# Editing an antibody Fv against the bacterial UPF0102 protein AUK12_02050

The starting design is an antibody Fv that sits across a strand, a loop and a helical face of the bacterial UPF0102 protein AUK12_02050. All structures and outcomes here are model predictions, not experimental results.

Target: MDSTGSFGEKEAEKYLTKIGYSILYRNFRSRFGEIDIIAKNGGQVVFVEVKTRTQEMFGTPLEAITPQKIRKIIKTAQYYILRNNISDYRFDAIEVQLGAREILINHIKNITF

Starting design: VH: EVQLVESGGGLVQPGGSLRLSCAASGFTFSSYKMHWVRQAPGKGLEWVAYINPSDGYTYYADSVKGRFTISADTSKNTAYLQMNSLRAEDTAVYYCARGGRDDDGLTAGFEYWGQGTLVTVSS VL: DIQMTQSPSSLSASVGDRVTITCRASQSVLELLAWYQQKPGKAPKLLIYSASSLLSGVPSRFSGSRSGTDFTLTISSLQPEDFATYYCQQDFDHYLTFGQGTKVEIK

Predicted starting complex, target first:
Amino acid sequence: MDSTGSFGEKEAEKYLTKIGYSILYRNFRSRFGEIDIIAKNGGQVVFVEVKTRTQEMFGTPLEAITPQKIRKIIKTAQYYILRNNISDYRFDAIEVQLGAREILINHIKNITF
Amino acid sequence: EVQLVESGGGLVQPGGSLRLSCAASGFTFSSYKMHWVRQAPGKGLEWVAYINPSDGYTYYADSVKGRFTISADTSKNTAYLQMNSLRAEDTAVYYCARGGRDDDGLTAGFEYWGQGTLVTVSS
Amino acid sequence: DIQMTQSPSSLSASVGDRVTITCRASQSVLELLAWYQQKPGKAPKLLIYSASSLLSGVPSRFSGSRSGTDFTLTISSLQPEDFATYYCQQDFDHYLTFGQGTKVEIK
Repeated sequence: MDSTGSFGEKEAEKYLTKIGYSILYRNFRSRFGEIDIIAKNGGQVVFVEVKTRTQEMFGTPLEAITPQKIRKIIKTAQYYILRNNISDYRFDAIEVQLGAREILINHIKNITF
Repeated sequence: EVQLVESGGGLVQPGGSLRLSCAASGFTFSSYKMHWVRQAPGKGLEWVAYINPSDGYTYYADSVKGRFTISADTSKNTAYLQMNSLRAEDTAVYYCARGGRDDDGLTAGFEYWGQGTLVTVSS
Repeated sequence: DIQMTQSPSSLSASVGDRVTITCRASQSVLELLAWYQQKPGKAPKLLIYSASSLLSGVPSRFSGSRSGTDFTLTISSLQPEDFATYYCQQDFDHYLTFGQGTKVEIK
């Protein structure tokens, strides 16, 4: 049921809720792709991409999101924005590091593509 | 070289079932969404369903939801449309068409279509 | 569902005429609209993809344009082989929809 990526997304959701965000959607799909988390911080909609790292990946840099992935994220966000008449939004990334004894969250706000 | 060949059409009574096949060749089948589009005699085009073979997700027109099931067998490069509880209004030529590429499906338009298979549901 | 309203439903024209067919989406579909030509007994043939991009091998007399949710297919000088039915189709939503079609007939 839970893959490493799915568990990382659940941890990102817990973190966002803990810091006061409301979760609107998980794994929101369009015909272009999907967005891992759509949340709301006050009046602003936040589209969140989650990257999960395990201990086996320590010592390697977090890879950048590919241009194709970025285009899919942007188009999927546009689909949500148009359907819901959203005017105030941003994109965030969350890195979830799954260690043997702890989980570390790196939240990068307001990323630009 | 890209080819789509539909088969399985025919005459069927209302309430019956029929399974259509779309055999694909000339491209990496698992990389593309596959669509069914139908056209009733003398009428316009109506989209029916698509499947993304890479993740198995499916989408259906309201007119067929619950009665039709789209599927794909990547080992055979074939998409299927299982049609159950057929009605007279399902009478149409059924086309398969290759949709957008899963990793680069940002364009609109189906360049490749089969020649269609006729399904007749007699009342 | 996103409704595609195509107009006119039919038209009569002479060889050499400039023909314009319009398609209006009920909501934004971005540029994700295609135009097809269909002749009796044949599968649809893609002419224009992504609103304005001409498919390789399609004559340059065909063009597409977009203004917001309004899309236009233009045939600059109608030829005998262009008498057919034309369809627009949005591919923005999971649930794809076609316009009702425009039959172009010889005058």

Numbering is sequential along each chain. The site is rich in positive charge, and target Arg29, Arg31 and Lys75 form salt bridges with heavy-chain Asp55, light-chain Asp91 and light-chain Glu31, respectively. Target Phe32, Tyr79 and Leu82 offer a more hydrophobic surface, covered by light-chain Phe92.

Each design is built from and compared with the reference, meaning the best design so far.

## 1. Heavy-chain Asp55→Gly and Tyr59→Arg, light-chain Phe92→Tyr

Heavy-chain Asp55 pairs with target Arg29, which heavy-chain Tyr59 only grazes, while light-chain Phe92 covers the hydrophobic patch. Predicted binding by this variant trails that of the reference. No reliable pose emerges. Removing an acid and adding a base near target Arg29 may be unfavorable, but the three edits cannot be separated.

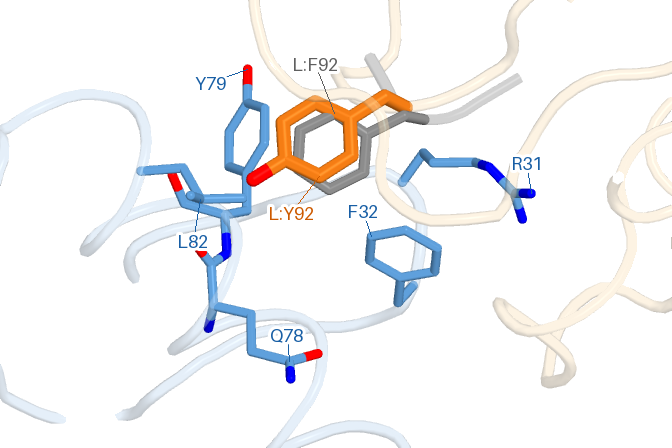
Light-chain Phe92→Tyr, with the old side chain gray, the new one orange, and target Arg31, Phe32, Gln78, Tyr79 and Leu82 blue. The close-ups each come from a single predicted structure, whose polar contacts are dashed; the description keeps to bonds found in a majority of the models.

## 2. Light-chain Ser28→Thr

Ser28, in CDR-L1, rests against target Leu82. Small as it is, the edit impairs predicted binding. The model cannot place this variant with confidence, so crowding by threonine's extra methyl group is only a guess.

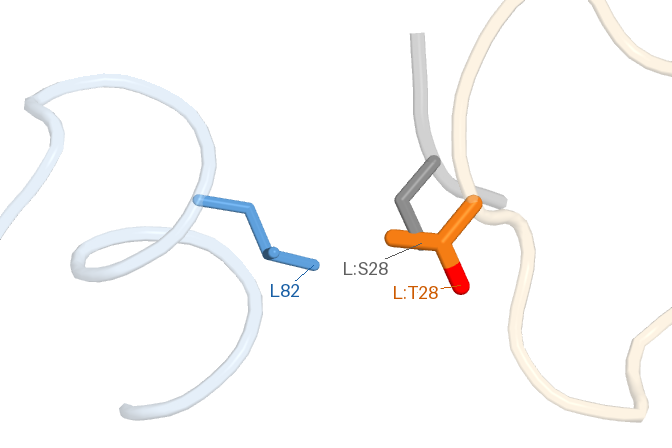
Light-chain Ser28→Thr beside target Leu82.

## 3. Heavy-chain Arg101→Tyr

Arg101, in CDR-H3, has no consistent contact with the target. Here Arg101→Tyr raises predicted binding, and this design becomes the reference.

Tyrosine finds no steady partner either, and heavy-chain Asp102 loses its backbone hydrogen bond to target Lys72, so the contacts do not explain the gain. Removing a positive charge near a basic surface may reduce repulsion.

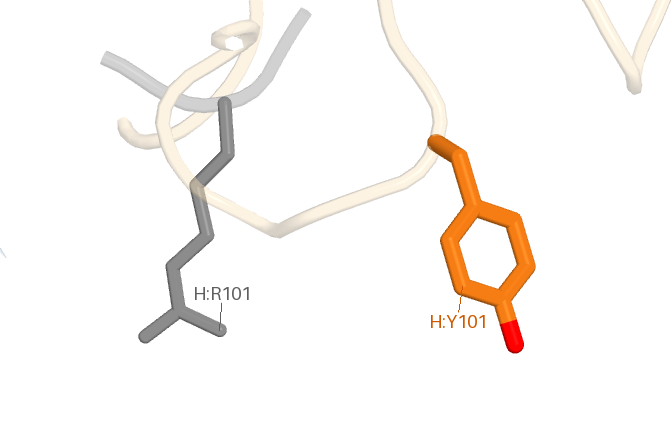
Heavy-chain Arg101→Tyr, with no target residue near enough to draw.

## 4. Light-chain His94→Gln

His94, in CDR-L3, hydrogen-bonds to the backbone of target Arg29 and lies against that residue and target Ser30. With glutamine, the design is a weaker predicted hit than the reference. Its pose is uncertain. Glutamine can also form hydrogen bonds, but perhaps cannot reproduce the fit of histidine's compact ring.

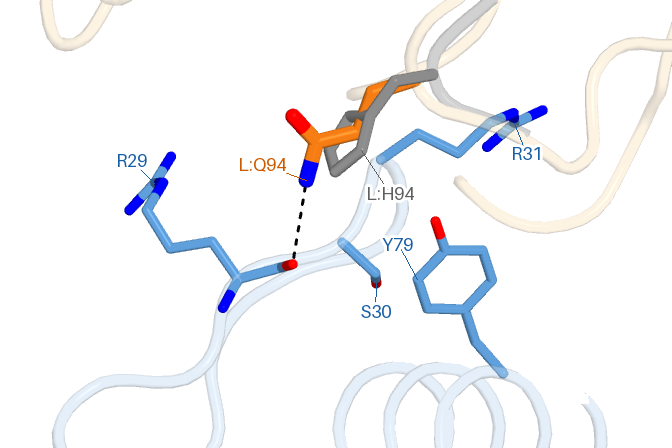
Light-chain His94→Gln with target Arg29, Ser30, Arg31 and Tyr79.

## 5. Light-chain Leu32→Glu

Leu32, in CDR-L1, leans on target Phe32. Computed binding by the glutamate variant resembles that of the reference, and the edit is not kept.

Glutamate still touches target Phe32 and adds salt bridges to target Arg31 and Lys75, but light-chain Glu31 loses its own bridge to that lysine. The neighboring acids may compete for one partner, so a new salt bridge need not be a net gain.

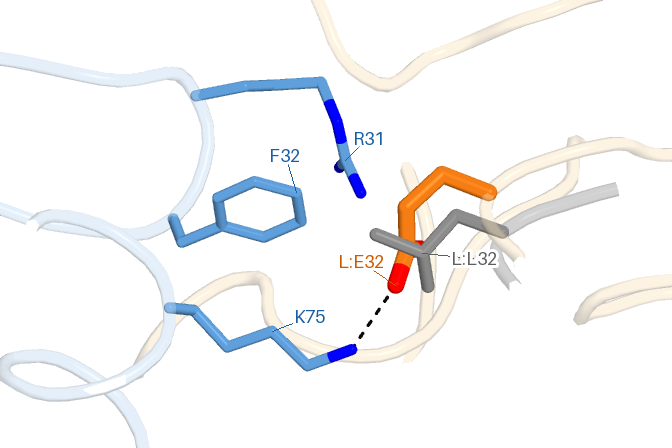
Light-chain Leu32→Glu with target Arg31, Phe32 and Lys75.

## 6. Light-chain His94→Tyr

This edit puts a larger ring in place of the histidine that bonds to the target backbone at Arg29 and touches target Ser30. It severely impairs modelled binding. There is no dependable pose to inspect, but tyrosine may be too long to preserve that hydrogen bond.

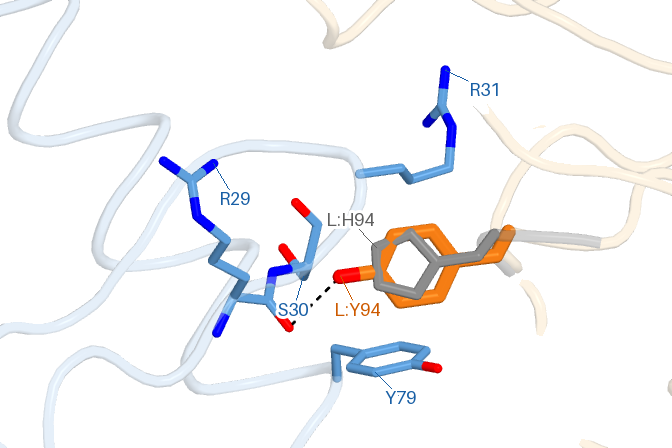
Light-chain His94→Tyr with target Arg29, Ser30, Arg31 and Tyr79.

## 7. Light-chain Glu31→Pro

Glu31 supplies the CDR-L1 salt bridge to target Lys75. Here proline sharply lowers predicted binding, and the model settles on no clear pose. Proline both removes the charge and restricts the backbone, so a lost ion pair, a distorted loop or both could be responsible.

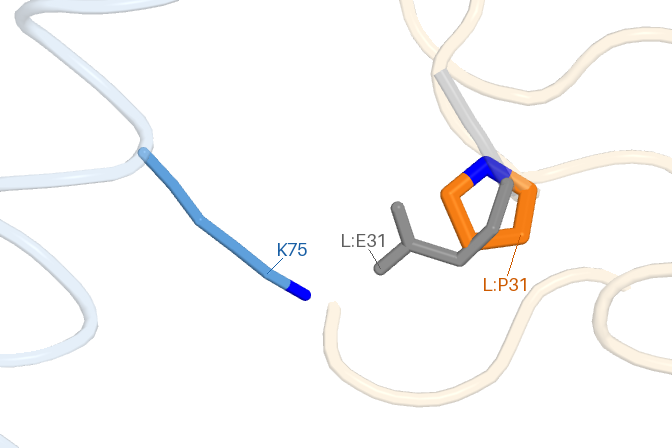
Light-chain Glu31→Pro beside target Lys75.

## 8. Heavy-chain Asp104→Glu, light-chain Asp91→Asn and Phe92→Gly

Heavy-chain Asp104 hydrogen-bonds to target Gln68 and touches target Lys72. Light-chain Asp91 holds target Arg31 through a salt bridge and a backbone hydrogen bond, while light-chain Phe92 covers the hydrophobic patch. The edited design is a far weaker predicted hit than the reference.

Its placement is unresolved. Losing a charge and an aromatic ring from CDR-L3 is a plausible cause, although no edit is tested alone.

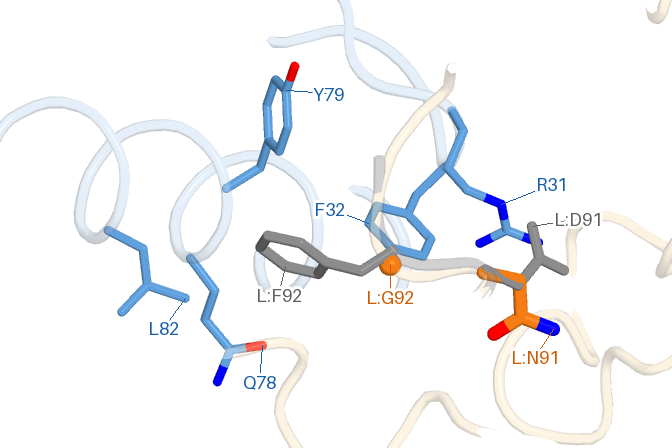
Light-chain Phe92→Gly and Asp91→Asn with target Arg31, Phe32, Gln78, Tyr79 and Leu82.

## 9. Heavy-chain Tyr57→Lys and Leu106→Ile, light-chain Asp91→Ser

Heavy-chain Tyr57 lies against target Arg29, and heavy-chain Leu106 nestles among target Phe32, Arg71 and Lys72. Light-chain Asp91 pairs with target Arg31. Predicted binding by this variant falls far behind that of the reference.

No trustworthy pose results. Adding a base and removing an acid probably suits this positive site poorly, and isoleucine's different branching may matter too. The blame cannot be assigned to any one edit.

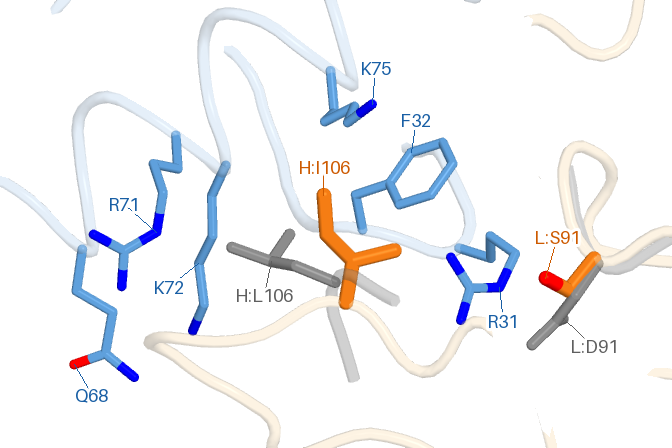
Heavy-chain Leu106→Ile and light-chain Asp91→Ser with target Arg31, Phe32, Gln68, Arg71, Lys72 and Lys75.

## 10. Light-chain Asp93→Ile

Asp93, in CDR-L3, hydrogen-bonds to target Tyr79. The edit is instructive because it greatly impairs computed binding. The new contacts are uncertain, but isoleucine's side chain offers neither a hydrogen bond nor a negative charge, which suggests that this position needs polarity.

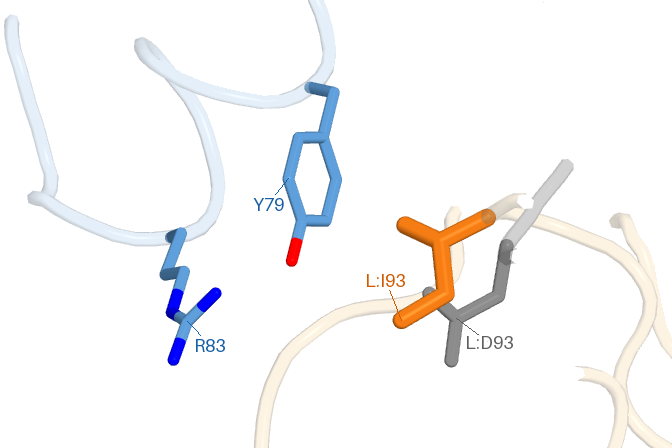
Light-chain Asp93→Ile with target Tyr79 and Arg83.

## 11. Heavy-chain Lys33→Gln

Lys33, in CDR-H1, hydrogen-bonds to the backbone of target Arg31. Here Lys33→Gln raises predicted binding and is carried into the new reference.

Glutamine keeps the backbone bond and also hydrogen-bonds to the arginine's side chain. Heavy-chain Tyr50 now meets target Arg31, and heavy-chain Leu106 reaches target Lys75. A neutral amide probably preserves the useful polar contact without setting two positive charges side by side.

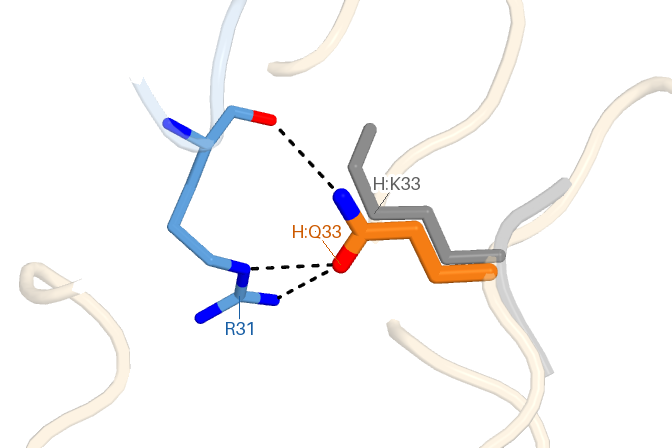
Heavy-chain Lys33→Gln beside target Arg31.

## 12. Light-chain Phe92→Ile

The ring of light-chain Phe92 spans target Phe32, Tyr79 and Leu82. With isoleucine, the design is a much weaker predicted hit than the reference. It has no convincing pose. Hydrophobicity alone seems insufficient, perhaps because a short, branched side chain cannot cover the same surface.

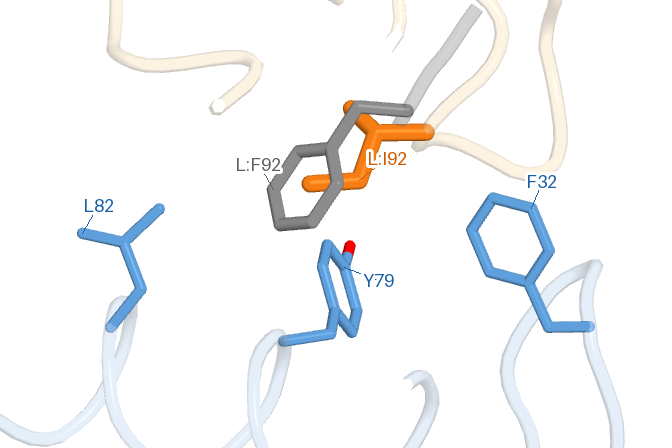
Light-chain Phe92→Ile with target Phe32, Tyr79 and Leu82.

## 13. Heavy-chain Tyr101→Phe and Asp104→Glu, light-chain Tyr95→Glu

Neither tyrosine has a lasting target contact, while heavy-chain Asp104 forms a salt bridge with target Arg71 in the current reference. Predicted binding by the variant surpasses that of the reference, and all three edits are carried forward.

Heavy-chain Phe101 settles against target Arg31 and Phe32. Heavy-chain Glu104 trades the salt bridge for a hydrogen bond to target Gln68 and a backbone hydrogen bond to target Arg71, and heavy-chain Asp102 regains its bond to target Lys72. Light-chain Glu95 has no steady partner, though its charge may help at a distance. The new packing is a plausible contributor, but the credit belongs to the set.

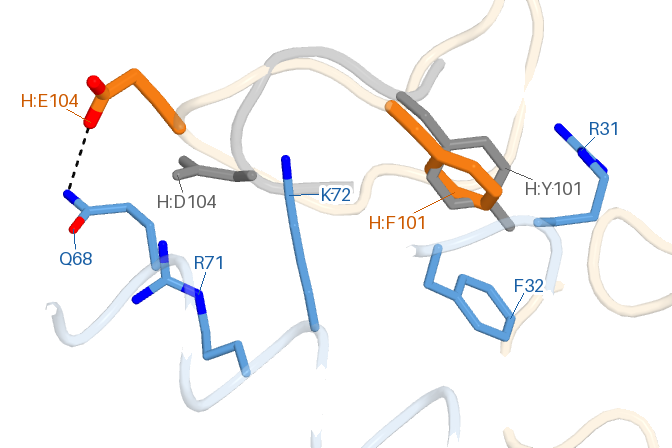
Heavy-chain Asp104→Glu and Tyr101→Phe with target Arg31, Phe32, Gln68, Arg71 and Lys72.

## 14. Light-chain His94→Glu

Light-chain His94 still bonds to the backbone of target Arg29, and its packing now includes target Tyr79 as well as Arg29 and Ser30. The edit deserves attention because it strongly impairs predicted binding.

Glutamate stays against target Ser30 and Tyr79 but loses both the bond and the packing at target Arg29. Together with the glutamine and tyrosine results, this suggests that histidine's shape and bonding geometry matter more here than added negative charge.

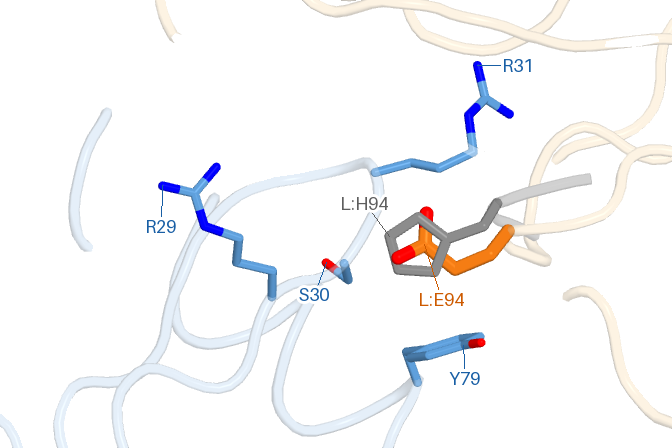
Light-chain His94→Glu with target Arg29, Ser30, Arg31 and Tyr79.

## 15. Light-chain Phe92→Ile

This edit recurs on the updated reference, where light-chain Phe92 still contacts target Phe32, Tyr79 and Leu82. Here it lowers predicted binding.

Isoleucine reaches only target Tyr79, and heavy-chain Asp102 loses its backbone bond to target Lys72. The penalty is milder than in design 12, but both results suggest that the patch needs the breadth of the ring.

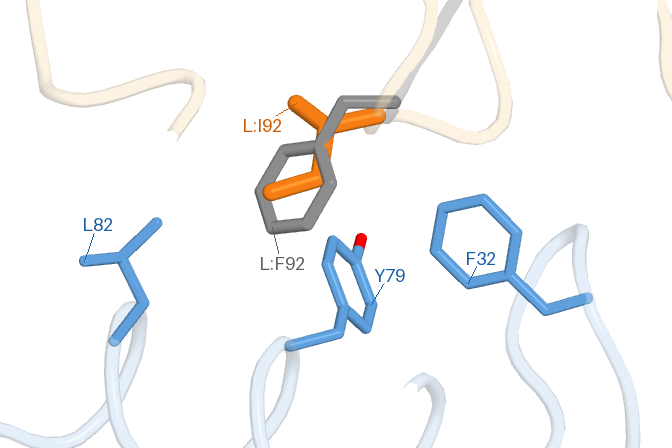
Light-chain Phe92→Ile beside target Phe32, Tyr79 and Leu82.

## The final design and what this target wants

The best design overall is design 13, with far better predicted binding than the start and a moderately confident modelled interface. Relative to the start, it carries heavy-chain Lys33→Gln, Arg101→Phe (by way of tyrosine) and Asp104→Glu, plus light-chain Tyr95→Glu.

Final design: VH: EVQLVESGGGLVQPGGSLRLSCAASGFTFSSYQMHWVRQAPGKGLEWVAYINPSDGYTYYADSVKGRFTISADTSKNTAYLQMNSLRAEDTAVYYCARGGFDDEGLTAGFEYWGQGTLVTVSS VL: DIQMTQSPSSLSASVGDRVTITCRASQSVLELLAWYQQKPGKAPKLLIYSASSLLSGVPSRFSGSRSGTDFTLTISSLQPEDFATYYCQQDFDHELTFGQGTKVEIK

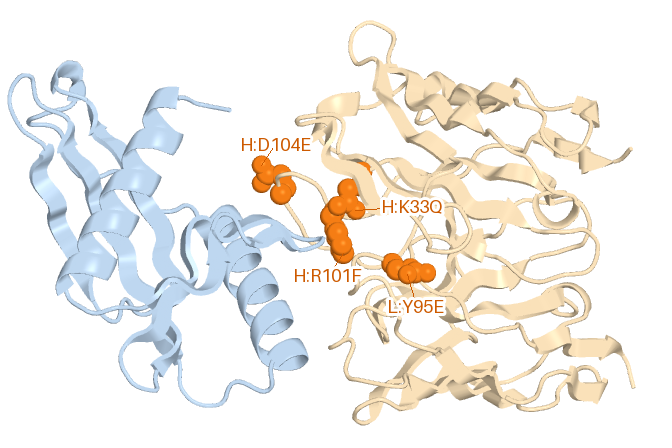
The whole final complex, with the target pale blue, the binder pale orange and side chains that differ from the start as orange spheres.

The predictions favor preserving the light-chain core: Phe92 over the hydrophobic patch, His94 at the backbone of target Arg29, and acids at positions 31 and 93. Light-chain Glu31 pairs with target Lys75, while light-chain Asp93 engages target Tyr79 and, in the final model, Arg83. Light-chain Asp91 and heavy-chain Asp55, Tyr57 and Leu106 also look worth keeping, although they are edited only in combinations.

On the heavy chain, the predictions favor replacing positive charges, with a neutral amide at position 33 and an aromatic ring at position 101. They disfavor shrinking light-chain Phe92, replacing light-chain His94, branching at light-chain position 28, and trading interface acids for proline or hydrophobic residues. Extra acids are no automatic gain, even on this basic surface, when they displace a contact the binder already makes.